Mutating a nanobody against a STAS-like domain

The most distinctive residue of this site is a glycine, the second of a pair where a helix runs out into a loop. With no side chain, it leaves its backbone open to an approaching protein. It belongs to a STAS-like domain-containing protein from Neisseriales, and the binder is a nanobody (VHH). All structures here are generated by modelling, and the effects on binding are predictions drawn from those structures, not measurements.

Target sequence: MKMISIAKDFTDTPAGRFGDYSGSKFRDSLLIPALQDNDTVTVDLSDVIGFGSSFLEEAFGGLIRGGFTEDELKKSLKITGGLSVYTSRIWQYISDAERRRRA

Starting nanobody: QVQLQESGGGLVQAGGSLRLSCAASGRTLDDYSFGWFRQAPGTEREFVAAIRWETGVTYYADSVKGRFTISIDKAKNTVYLQMNSLKPEDTAVYYCAANEGFRFRRRMKYWGQGTQVTVSS

Numbering runs sequentially along each chain, with no antibody numbering scheme. The glycine is target G67. In the starting model, the nanobody's CDR2 lies over target G66 and G67 and reaches E72, R101 and R102. CDR3 touches target G67 and F68 and runs along a polar stretch from Q36 to D39. Every mutation is made in the nanobody, and each mutant is compared with the working design, meaning the best so far.

1. R107G, in CDR3, reduces predicted binding. In the starting design R107 forms a salt bridge with target D39, in a loop at the acidic end of the site. Glycine removes the charge and gives the backbone more freedom, and the mutant no longer settles into a reliable pose. Either change could be responsible in this version of CDR3. The starting sequence remains the working design.

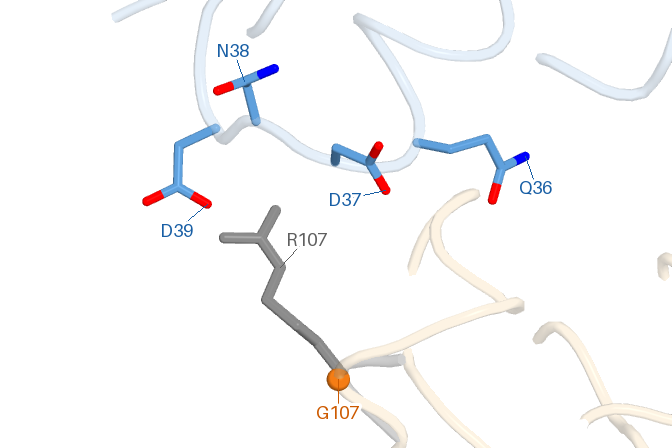
R107G laid onto the earlier design's pose near target Q36, D37, N38 and D39, with the old side chain gray, the new one orange and target residues blue. Each close-up shows one of several predicted models, with close polar atoms joined by dashes; the text follows the consensus of the predictions, so the two can differ.

2. With V57E in CDR2, computed binding goes down. V57 rests on target G66 and G67, where a small nonpolar side chain can lie close against the main chain. The glutamate mutant cannot be placed with confidence. A plausible reading is that a carboxylate pays to shed its water here and finds no compensating partner on the glycines. Valine stays.

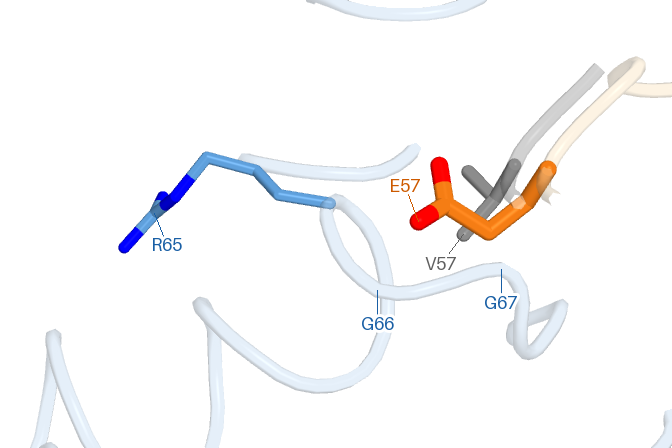
V57E beside target R65, G66 and G67.

3. R105G is predicted to be deleterious. This CDR3 arginine lies against target Q36 without forming a salt bridge, a reminder that the long stem of arginine is also a packing surface. Glycine offers no such surface and may loosen the loop as well. The mutant's position on the target is uncertain, and R105 is retained.

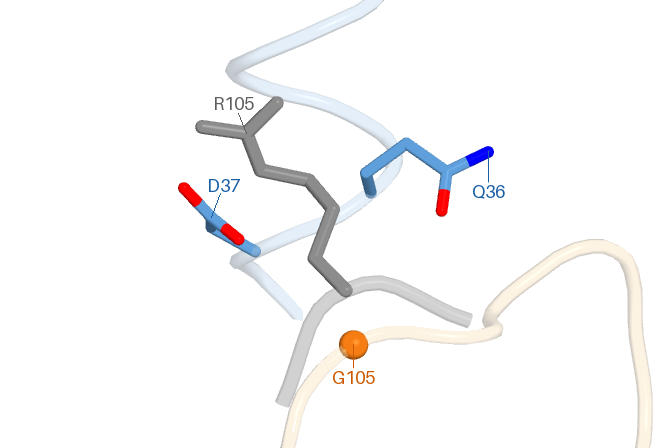
R105G next to target Q36 and D37.

4. F102M improves the modelled interface. The CDR3 phenylalanine packs against target G67 and F68, while its backbone hydrogen bonds to Q36. Methionine keeps that packing, and the backbone bonds to target E72 instead.

The neighbors adjust too. Nanobody Y59 gains packing on target I32, and R105 gains a hydrogen bond to Q36. In exchange, R103 loses its hydrogen bonds to the backbone of target N38 and D39, and F104 loses its backbone bond to Q36. A slim, flexible side chain may let the loops seat better than a rigid ring does, though no one contact clearly accounts for the gain. F102M enters the working design.

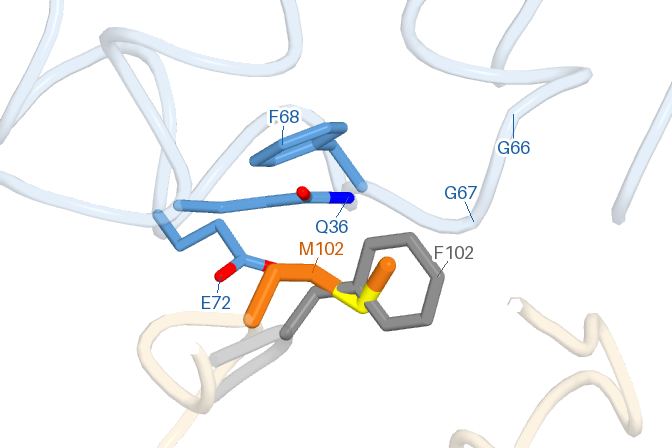
F102M among target Q36, G66, G67, F68 and E72.

5. Computed binding goes down with T55E. In CDR2, T55 now only grazes target G67 and R101. Glutamate might look like a natural partner for that arginine, but the mutant yields no dependable pose. The adjacent nanobody E54 already pairs with target R101, so a second acid may add more repulsion and desolvation cost than attraction. The mutation is dropped.

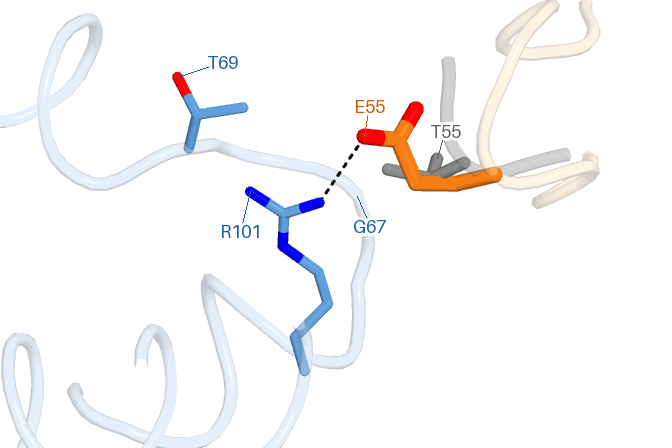
T55E near target G67, T69 and R101.

6. Y59Q reduces predicted binding sharply. This CDR2 tyrosine packs on target I32 and hydrogen bonds to the backbone of G66, combining a nonpolar surface with a polar tip. Glutamine can also donate a hydrogen bond, but it is shorter and has no ring. No convincing complex emerges, which suggests that hydrogen bonding ability alone is not enough here. Y59 stays.

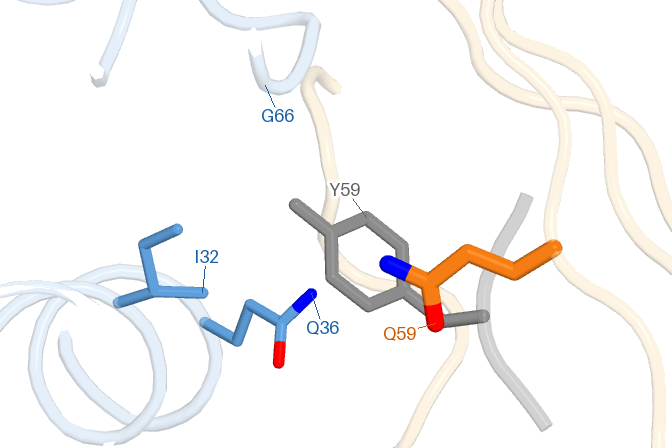
Y59Q with target I32, Q36 and G66.

7. Y59R, at the same position, makes the modelled interface deteriorate badly. Arginine has the length and the donors to reach the backbone of target G66 in principle, yet its binding mode is also unresolved. It is flexible and would bring a charge close to the nonpolar target I32. The likely advantage of tyrosine is a rigid ring that packs while holding its hydroxyl in place, and the working design keeps it.

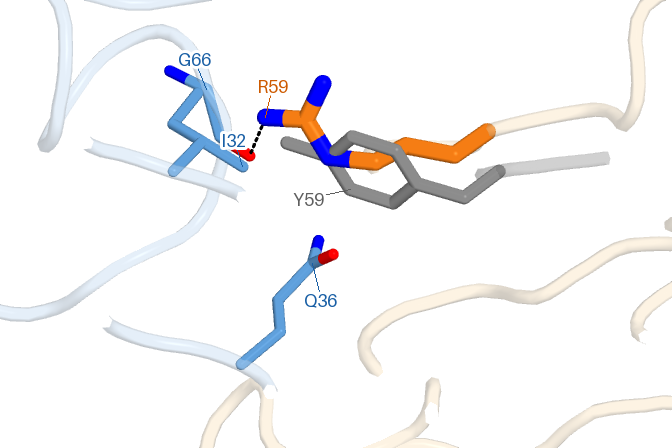
Y59R with target I32, Q36 and G66.

8. Predicted binding is reduced by M102L. Methionine packs on target G67 and F68, with its backbone bonded to E72. Leucine is similarly hydrophobic and about the same size, but it branches where methionine continues as a flexible chain. The mutant has no trustworthy pose, so a clash cannot be pinpointed, but shape appears to matter beyond hydrophobicity. M102 is kept.

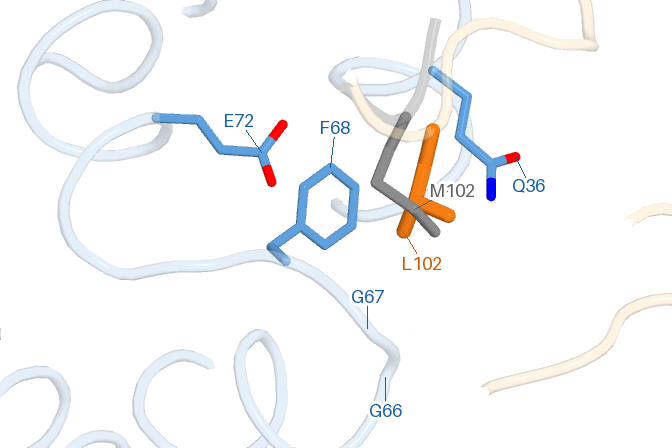
M102L among target Q36, G66, G67, F68 and E72.

9. With T55Y, computed binding goes up by a wide margin. Where threonine hardly reaches target G67 and R101, tyrosine packs on G67, T69 and R101 and also hydrogen bonds to R101. A flat ring suits both exposed glycine backbone and the side of an arginine, so it probably fills space that threonine leaves empty.

Elsewhere, nanobody R106 gains a salt bridge with target D37. The E54 salt bridge to target R101 disappears, as does the M102 backbone bond to E72, so neither seems essential. The working design now carries F102M and T55Y.

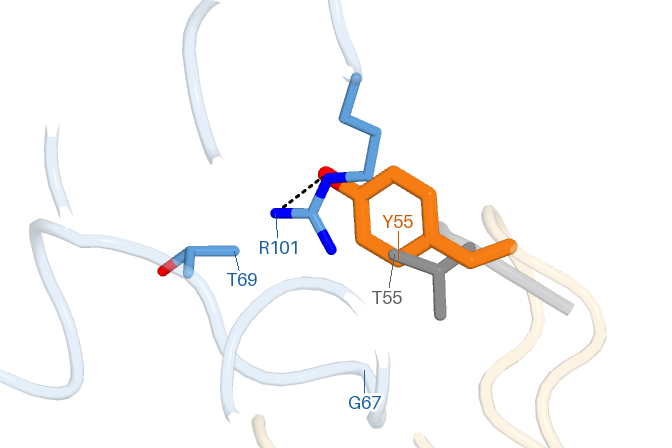
T55Y against target G67, T69 and R101.

10. G56L is predicted to be neutral. Although this CDR2 position sits between the contact residues Y55 and V57, neither glycine nor leucine makes a lasting contact with the target. Added hydrophobic bulk apparently earns nothing when it has no surface to meet. The working design keeps G56.

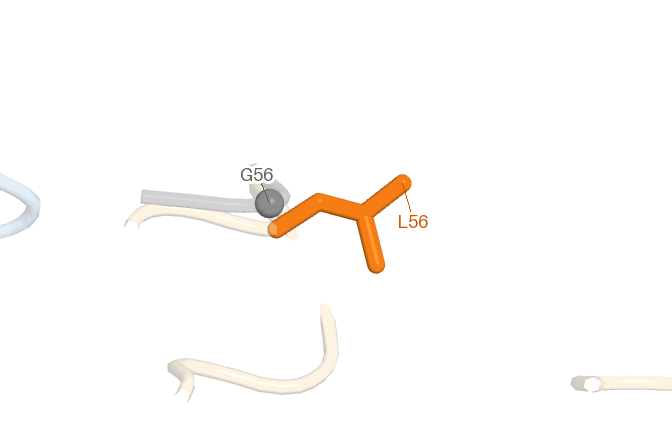
G56L, with no target residue close enough to be drawn.

11. The modelled interface deteriorates severely with G101L. Nanobody G101, in CDR3, only brushes target E72, and the leucine mutant fails to dock in any well-defined way. The slight original contact does not explain so large a loss. There may be no room for a side chain, or the loop may need a backbone conformation that favors glycine to position M102. G101 is retained.

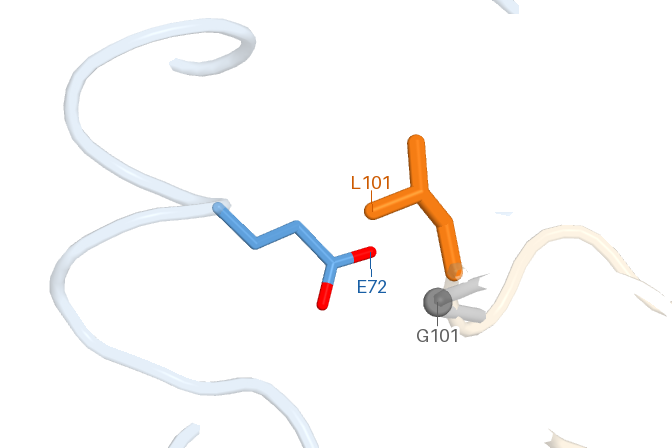
Nanobody G101L near target E72.

12. Y55S is predicted to be strongly deleterious. Serine keeps a hydroxyl but only just reaches target G67, losing tyrosine's packing on T69 and R101 and its hydrogen bond to R101. Nanobody E54 regains its salt bridge with target R101, which does not make up the difference. Taken with threonine and glutamate, this points to the ring's reach and surface as what position 55 needs. Tyrosine stays.

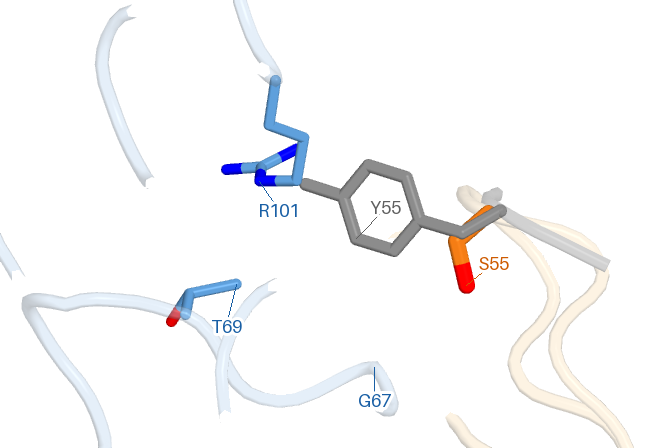
Y55S near target G67, T69 and R101.

13. M102Y sends computed binding steeply down. Methionine packs on target G67 and F68. Tyrosine keeps F68 but leaves G67, packing instead on L35, Q36 and E72. It hydrogen bonds to target S76 and the backbone of L35, and its own backbone bonds to Q36. Nanobody R103 also gains bonds to the backbone of target L35 and N38, and F104 recovers its backbone bond to Q36.

That looks like a richer interface, but Y55 loses its hydrogen bond to target R101, Y59 comes off I32, and R103 stops packing on D39. The ring may be accommodated at the expense of how CDR2 sits. Phenylalanine also lacks the Y59 contact with I32, which fits that reading. M102 remains.

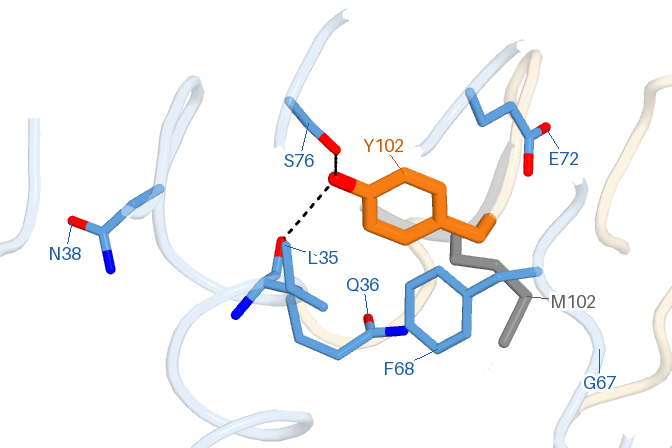
M102Y among target L35, Q36, N38, G67, F68, E72 and S76.

14. R52N leaves predicted binding greatly reduced. This CDR2 arginine hydrogen bonds to the backbone of target G67 and forms a salt bridge with E72. Asparagine is neutral and probably too short to span these partners, and the mutant's placement is unreliable. The mutation does not separate the value of charge from that of reach, but it argues for keeping arginine, as the working design does.

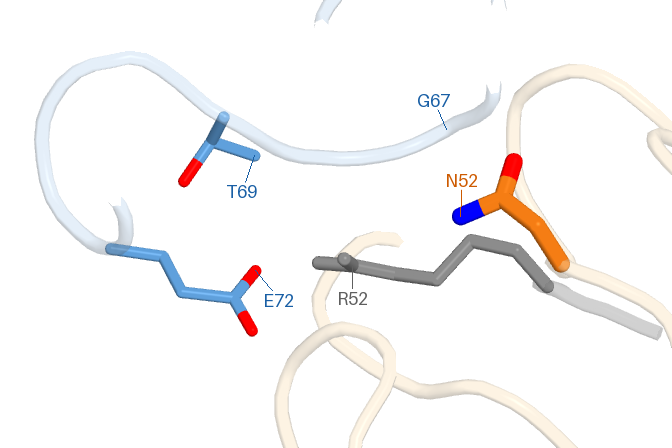
R52N near target G67, T69 and E72.

15. R107G, now made alongside F102M and T55Y, is predicted to be beneficial. The salt bridge from R107 to target D39 is lost, and glycine makes no persistent contact of its own. Nanobody R103 gains packing on target N38.

The same mutation is deleterious in the starting design, so its effect depends on the background. Perhaps, with Y55 in place and R106 paired to target D37, the R107 bridge becomes dispensable, and removing an arginine from a very basic loop lets the rest settle. The contacts do not establish this. R107G joins the working design.

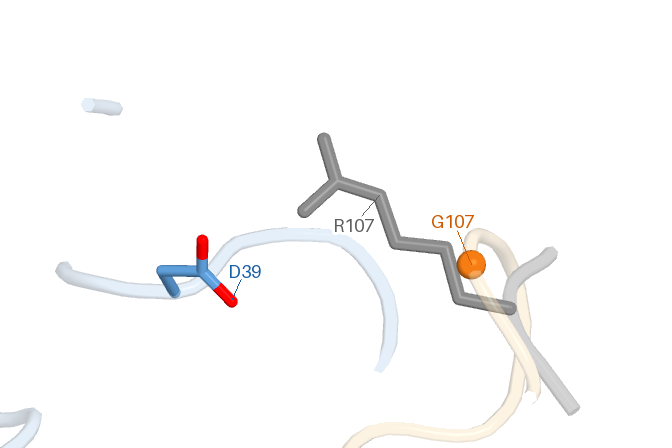
R107G near target D39.

16. Predicted binding is essentially unchanged by R103Q. The CDR3 arginine packs on target Q36, N38 and D39 and forms a salt bridge with D39. Glutamine instead hydrogen bonds to the backbone of N38 and D39, while nanobody R106 switches its salt bridge from target D37 to D39. This polar edge seems to accept alternative arrangements about equally. With no clear gain, R103 is kept.

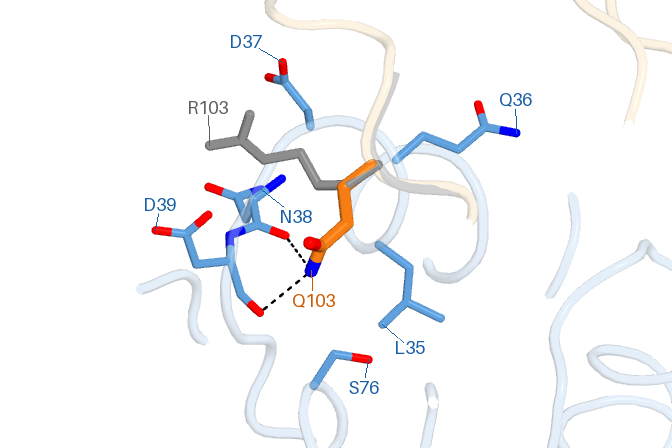
R103Q beside target L35, Q36, D37, N38, D39 and S76.

17. For Y59D, computed binding goes down heavily. By now the tyrosine packs on target Q36 as well as I32, and still hydrogen bonds to the backbone of G66. Aspartate is short and charged, and normally cannot donate a hydrogen bond to a backbone carbonyl. As with glutamine and arginine, no credible pose is found, consistent with a need for the ring and hydroxyl together. Y59 stays.

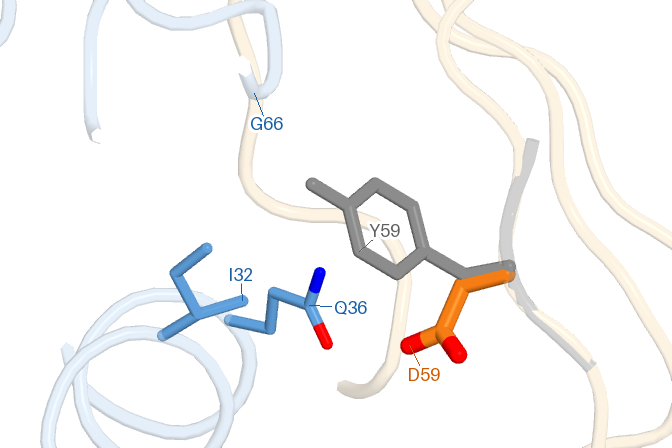
Y59D laid onto the earlier design's pose near target I32, Q36 and G66.

The best design overall is the mutant from step 15, carrying T55Y, F102M and R107G. Its predicted binding is greatly improved over the start, and its interface is modelled with confidence.

Final nanobody: QVQLQESGGGLVQAGGSLRLSCAASGRTLDDYSFGWFRQAPGTEREFVAAIRWEYGVTYYADSVKGRFTISIDKAKNTVYLQMNSLKPEDTAVYYCAANEGMRFRRGMKYWGQGTQVTVSS

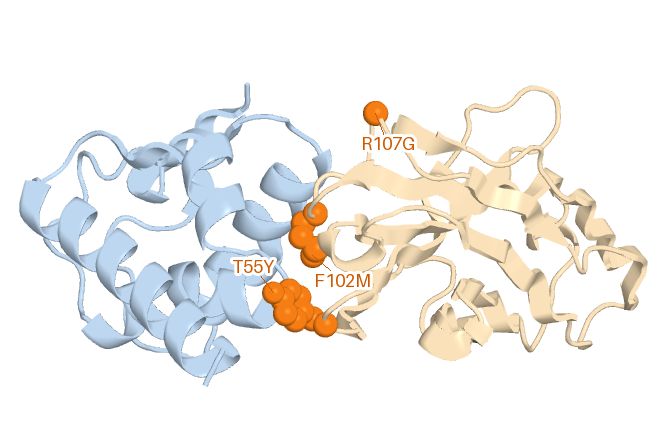
The whole final complex, with the target pale blue, the nanobody pale orange and the side chains that differ from the start as orange spheres.

For this target, the predictions favor close packing around its G66 and G67, backed by well-placed polar contacts. In CDR2, that means a long, positive R52 reaching target G67 and E72, and a small nonpolar V57 over the glycines. It also means tyrosine at 55, against target G67, T69 and R101, and at 59, against I32, Q36 and the G66 backbone. In CDR3, they favor glycine at 101 and flexible, unbranched methionine at 102, on target G67 and F68. Nanobody F104 and R105 pack on target Q36 and pair with it backbone to backbone, and R106 meets D37.

There is more freedom at nanobody position 103, where arginine and glutamine do about equally well, and at 56, which tolerates leucine. Glycine at 107 is favored only in the background containing Y55 and M102. The predictions argue against acids at 55, 57 and 59, swapping either tyrosine for a nonaromatic polar residue, shortening R52 or R105, adding bulk at 101, and putting leucine or a ring at 102. New hydrogen bonds or salt bridges appear worthwhile only if the packing around the target's glycines survives.